# A nanobody against a Ruegeria ankyrin repeat protein

Our target was an ankyrin repeat domain-containing protein from Ruegeria.

Target sequence: MSEDETQPRVKPDAPVSAKPPKFSELDVTGPAYYGDVAALDRRIADGIDINRTDEATGLSALHVAVGTNNLALTKTLVEEHGAEFFADRFGRWPSLIAIECEVSDELSDYIVSAEAQFLGLSDQD

Starting nanobody, numbered sequentially along the chain: QVQLQESGGGLVQAGGSLRLSCAASGSNSYLYAFGWYRQAPGKEREFVAGIGVFGRTKYADSVKGRFTISRDNDTVYLQMNSLKPEDTAVYYCAALLDSRKFRSLSADYWGQGTQVTVSS

Every structure here, and every shift toward tighter or weaker binding, was a computed prediction that no experiment checked.

## The three binding loops

The first mutant, L31R+D98F, was predicted to bind far more weakly than the starting nanobody. Binder L31, in CDR1, had rested against target D54 and L59, while binder D98, in CDR3, had lain against target F90. The mutant could not be placed reliably on the target, so we had no new contacts to trust. A long, charged arginine may have suited the leucine's partly nonpolar site poorly, even with an aspartate nearby, but either change could have been responsible. The starting nanobody remained the parent sequence, meaning the best design so far, from which each mutant was made.

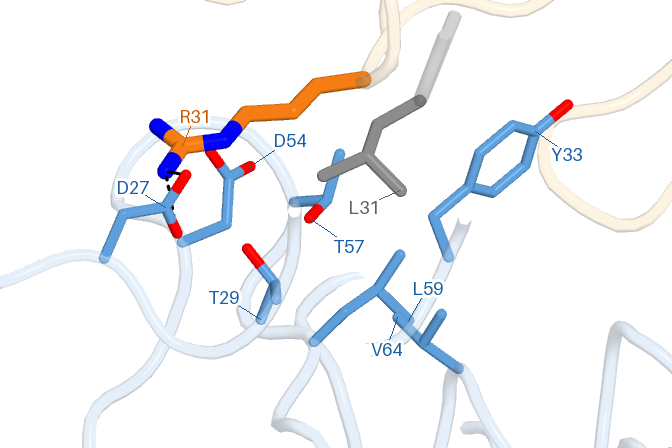
Binder L31R is shown near target D54, T57 and L59, with the old side chain in gray, the new one in orange and target residues in blue. Throughout, dashed lines are the polar contacts of just the one model drawn; only those that persist from model to model count as bonds in the text.

Next came Y59K, in CDR2, which was predicted to be harmless but no real help. Neither the tyrosine nor the lysine kept steady contact with the target, which probably explained why such different side chains fared alike. The change was not kept.

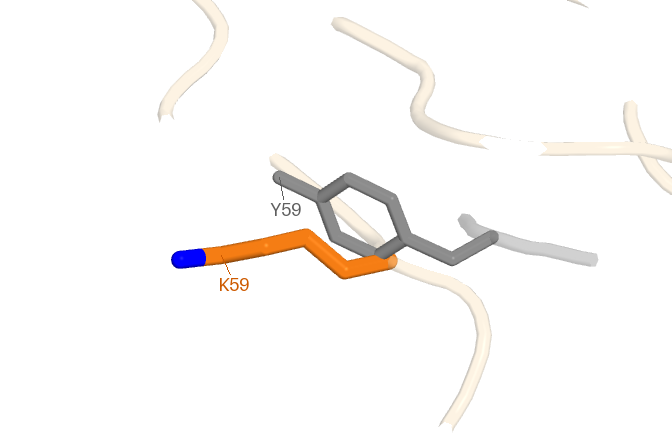
Binder Y59K is shown with no target residue close enough to be drawn.

Y30K+L97I was predicted to destabilize the complex severely. Consider what binder Y30 had been doing: it had nestled against target F23, T29, G30, Y33 and Y34, and had hydrogen-bonded to T29 and the backbone of G30. Binder L97, in CDR3, had touched target F90. The mutant had no dependable binding geometry. Bringing a charge into that aromatic patch was a plausible cost, although the branched isoleucine could also have contributed. The parent sequence stood.

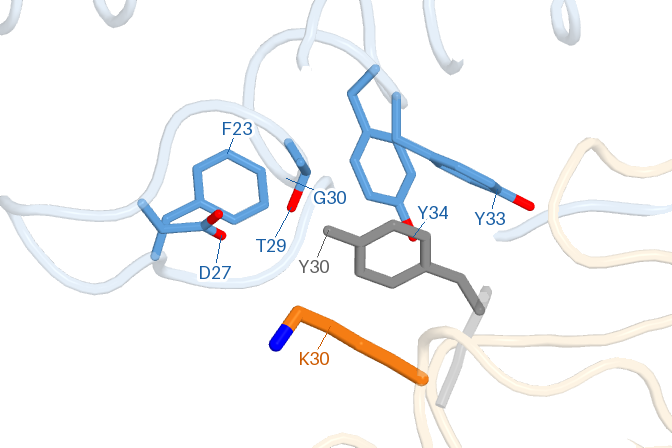
Binder Y30K is shown with target F23, T29, G30, Y33 and Y34.

Within CDR3, L97Y+D98S was predicted to bind more weakly, and it too was set aside. Both original residues had leaned on target F90, and where their replacements sat was uncertain. Tyrosine may have been too bulky beside that ring, or serine too short to do the aspartate's job.

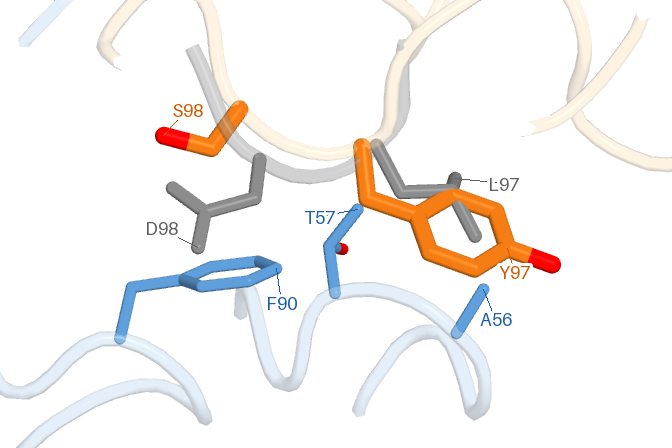
Binder L97Y+D98S is shown with target A56, T57 and F90.

Back in CDR1, Y30I+L31R was predicted to be very harmful. The changes replaced both the tyrosine on the target's aromatic patch and the leucine on target D54 and L59, and no convincing arrangement of the complex emerged. L31R had now appeared in two much weaker predictions, which cast suspicion on it without isolating it. Neither change was carried forward.

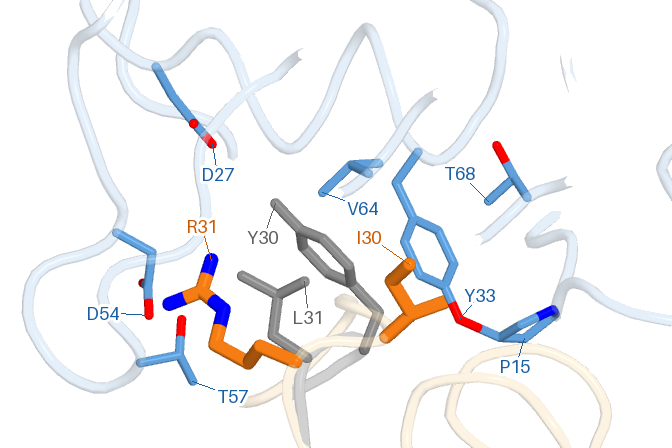
Binder Y30I+L31R is laid onto the parent sequence's pose, with target D27, Y33, D54 and T57 among the residues drawn.

## CDR2 and the neighboring loops

Y30I+G55K+R56H was predicted to bind about as tightly as the parent sequence, which it did not replace. The nanobody shifted, and its I30 still lay against target F23, Y33 and Y34, though without the tyrosine's hydrogen bonds. In CDR2, position 55 made no lasting contact as glycine or lysine. Binder H56 kept the arginine's hydrogen bond to the backbone of target E100, but gave up the contacts with C101 and E102, including the salt bridge to E102.

Those losses alone did not explain an even outcome. A nonpolar side chain at position 30 was apparently tolerable, at least in this combination, and that pointed further toward L31R as the trouble in the previous mutant.

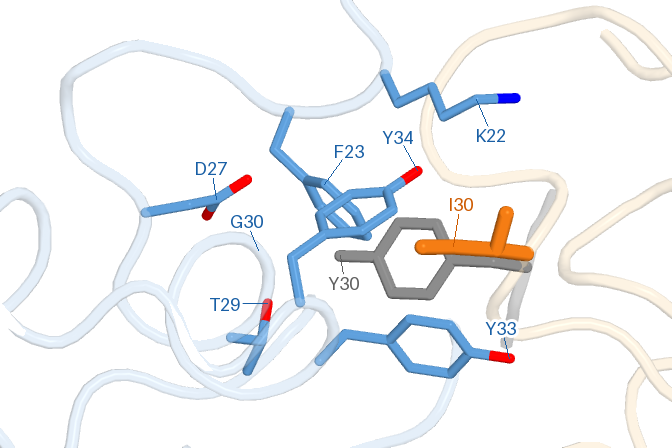
Binder Y30I is shown with target F23, T29, G30, Y33 and Y34.

The single CDR2 change V53A was predicted to stabilize the complex. Binder position 53 hydrogen-bonded to target Y33 through its backbone, so trimming the side chain left that bond intact. The differences appeared elsewhere as the nanobody resettled: binder Y32 met target T57, and the backbone of binder L97 formed a hydrogen bond to target R92. The smaller side chain may have allowed a better seating of the loops. This mutant became the parent sequence.

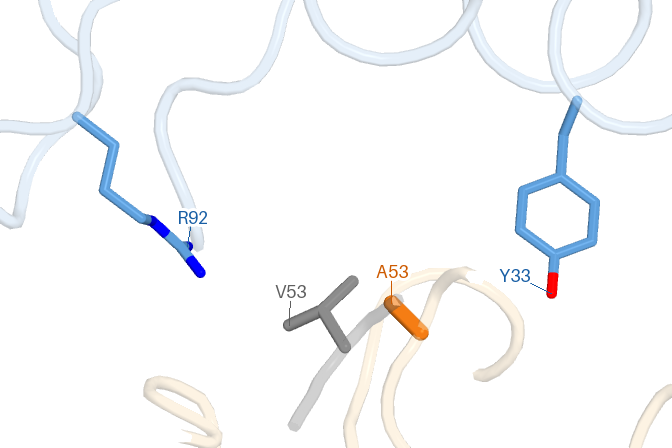
Binder V53A is shown with target Y33 and R92.

On that new background, Y59K was predicted to leave binding about the same. Once again, neither side chain held on to the target. The nanobody moved, and the hydrogen bond from the backbone of binder L97 to target R92 disappeared, suggesting that this bond had not been essential to the gain from V53A. The parent sequence kept its tyrosine.

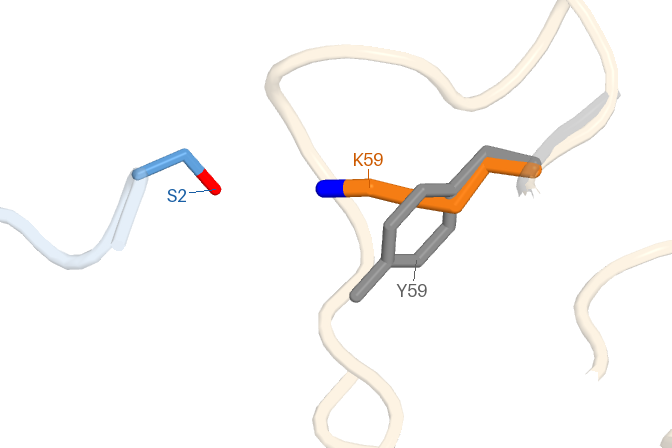
Binder Y59K is shown near target S2, with the old binder laid onto the new pose.

## CDR3 at target F90

L97A was predicted to bind more tightly. The leucine had touched target F90 and bonded through its backbone to target R92. In a shifted pose, the alanine lost that bond, stayed against F90 and also reached target A56. Meanwhile binder Y32 left target T57, and binder R100 left target E100.

Notice that the prediction improved even as contacts were lost, so the contacts told only part of the story. One reading was that a compact side chain fitted better beside target A56 and F90, consistent with the earlier mutants containing isoleucine or tyrosine here. L97A joined V53A in the parent sequence.

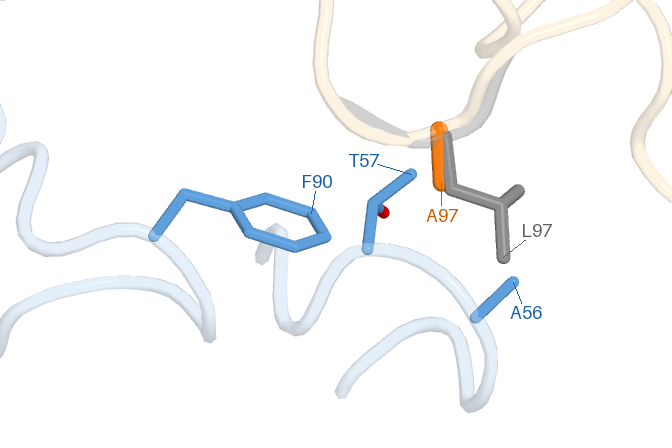
Binder L97A is shown with target A56, T57 and F90, with the old binder laid onto the new pose.

## The nonpolar surface around target L59 and V64

A53I+F54M was predicted to destabilize the complex greatly. Binder F54, in CDR2, had spread its ring across target Y33, V64, G67, T68, I97 and C101, a largely nonpolar surface formed by helices. Next to it, binder A53 had made its backbone hydrogen bond to target Y33. The mutant's placement was too uncertain to read. Isoleucine put bulk back where trimming had helped, and methionine exchanged a flat ring for a flexible chain. Either might have spoiled the fit, and both were dropped.

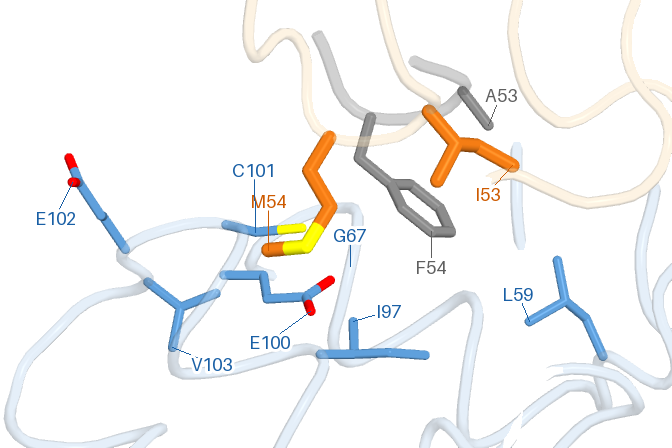
Binder A53I+F54M is laid onto the parent sequence's pose, near target L59, G67, I97 and C101.

On its own, L31E was predicted to be very harmful. The leucine had been tucked against target Y33, D54 and L59, and with glutamate there was no reliable model of the complex. This time we could assign the loss to one position. Glutamate probably sacrificed nonpolar contact while bringing a negative charge close to target D54. Taken with the arginine mutants, it suggested that the site welcomed neither charge. Leucine stayed.

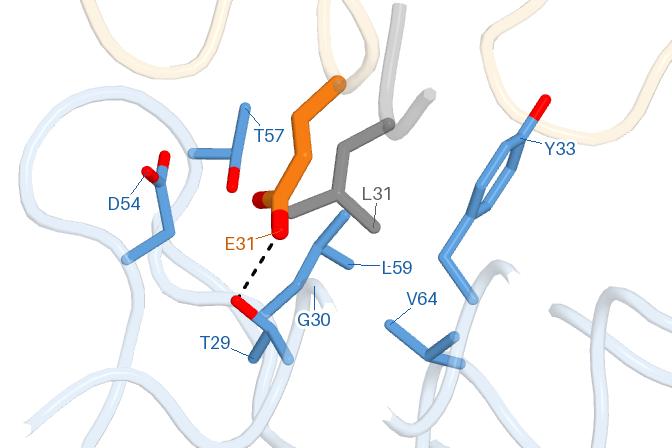
Binder L31E is shown with target Y33, D54, T57 and L59.

L31T+F54R was predicted to bind far more weakly than the parent sequence. It removed both the leucine beside target L59 and the ring lying over target V64 and I97, and the new contacts could not be established. A short, polar threonine and a charged arginine seemed poor partners for those surfaces, though their shares of the loss could not be separated. Neither was retained.

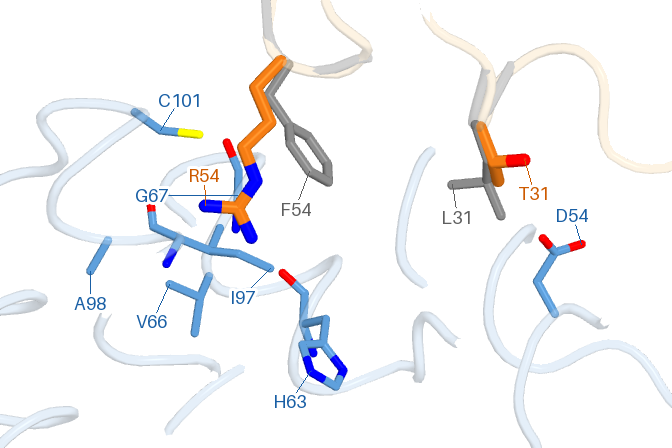
Binder L31T+F54R is laid onto the parent sequence's pose, near target D54, H63, G67, I97 and C101.

For Y32L+F54M, the prediction was a much less stable complex. Here the nanobody took up an altered pose that we could inspect. Binder Y32, in CDR1, had rested on target A56, whereas leucine found no steady partner. Binder M54 still touched target V64, G67 and C101, but no longer reached Y33, T68 or I97. That narrower coverage suggested a value for the phenylalanine ring, although F54M was never tried alone. The parent sequence was unchanged.

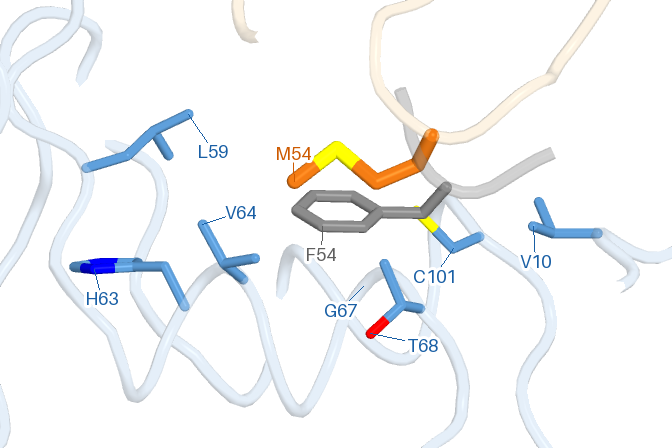
Binder F54M is shown with target V64, G67, T68 and C101.

## The rim of the interface

S29F+S99P was predicted to be helpful. In CDR1, binder S29 had lacked a steady contact, and phenylalanine now reached target P21. In CDR3, binder S99 had only grazed target R92, and proline settled against it. Binder N73 also gained a hydrogen bond to the backbone of target K19.

Aromatic rings often stack well on proline, and a proline within a loop can limit its flexibility. Either effect might have contributed, so the credit belonged to the pair, and both changes entered the parent sequence.

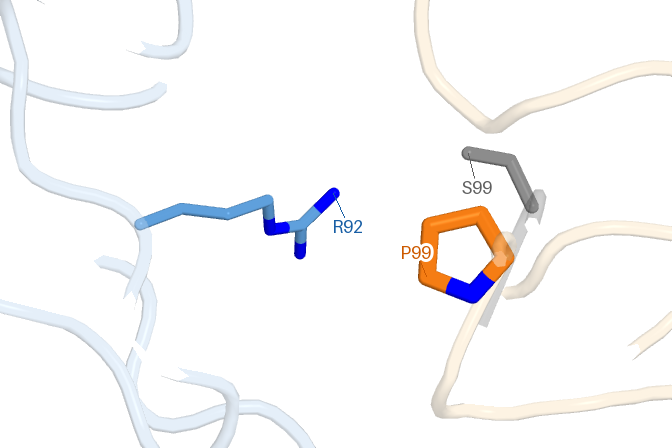
Binder S99P is shown with target R92.

Y59K+R100S+F102L was predicted to bind more tightly. Binder Y59 had just brushed target D4, and lysine made no sustained contact. In CDR3, binder R100 had lain against target F90 and hydrogen-bonded to its backbone, while serine did neither. Binder position 102 had no steady partner before or after. Elsewhere, binder R56 gained packing against target E102.

These contacts did not readily explain the improvement, which may have arisen indirectly through loop shape. Y59K alone had been neutral on earlier backgrounds, hinting at a role for the CDR3 changes or for the combination. All three were carried forward.

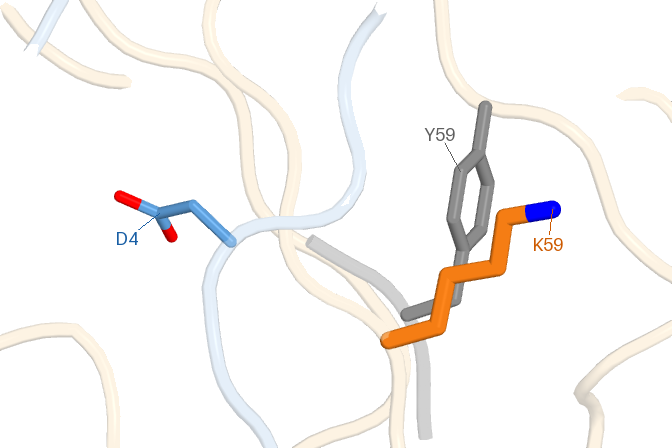
Binder Y59K is shown with target D4.

## The interface as a whole

That brought us to the best design, S29F+V53A+Y59K+L97A+S99P+R100S+F102L. It was predicted to bind far more tightly than the starting nanobody, and its interface was modelled with confidence.

Final sequence: QVQLQESGGGLVQAGGSLRLSCAASGSNFYLYAFGWYRQAPGKEREFVAGIGAFGRTKKADSVKGRFTISRDNDTVYLQMNSLKPEDTAVYYCAALADPSKLRSLSADYWGQGTQVTVSS

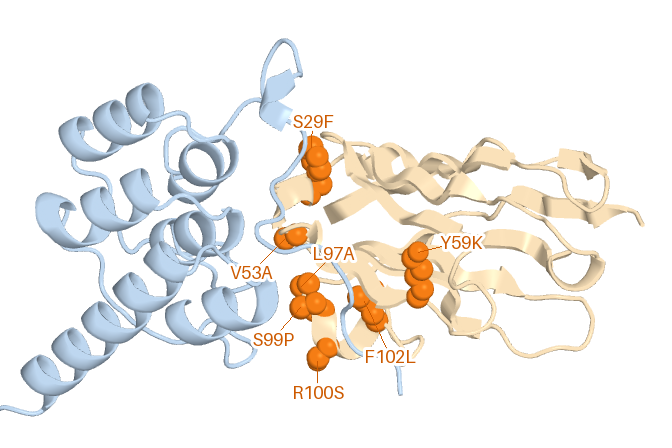
The whole final complex is shown with the target in pale blue, the binder in pale orange and the side chains that differ from the start as orange spheres.

So what did this target want from a binder? At the center, the predictions favored nonpolar and aromatic side chains: leucine at binder position 31 against target Y33, D54 and L59, and phenylalanine at 54 across the helical surface around target V64 and I97. Binder Y30 covered target Y33 and Y34 while hydrogen-bonding to D27, T29 and the backbone of G30, though isoleucine was tolerated there in one combination. Beside these larger residues, the predictions favored small ones, with alanine at binder positions 53 and 97 each helpful as a single change.

Around that center, the favored design placed binder F29 on target P21 and binder P99 on target R92, with binder Y32 on target A56 and binder D98 on target F90. Polar support came from binder N28, bonded to target D54, and from binder R56, whose positive charge paired with target E102, although a mutant lacking that salt bridge held its own.

The clearest thing the predictions disfavored was glutamate at binder position 31. With less certainty, because the changes came in pairs, they also argued against arginine or threonine at 31, lysine at 30, loss of the rings at 32 and 54, and bulky side chains at 53 and 97.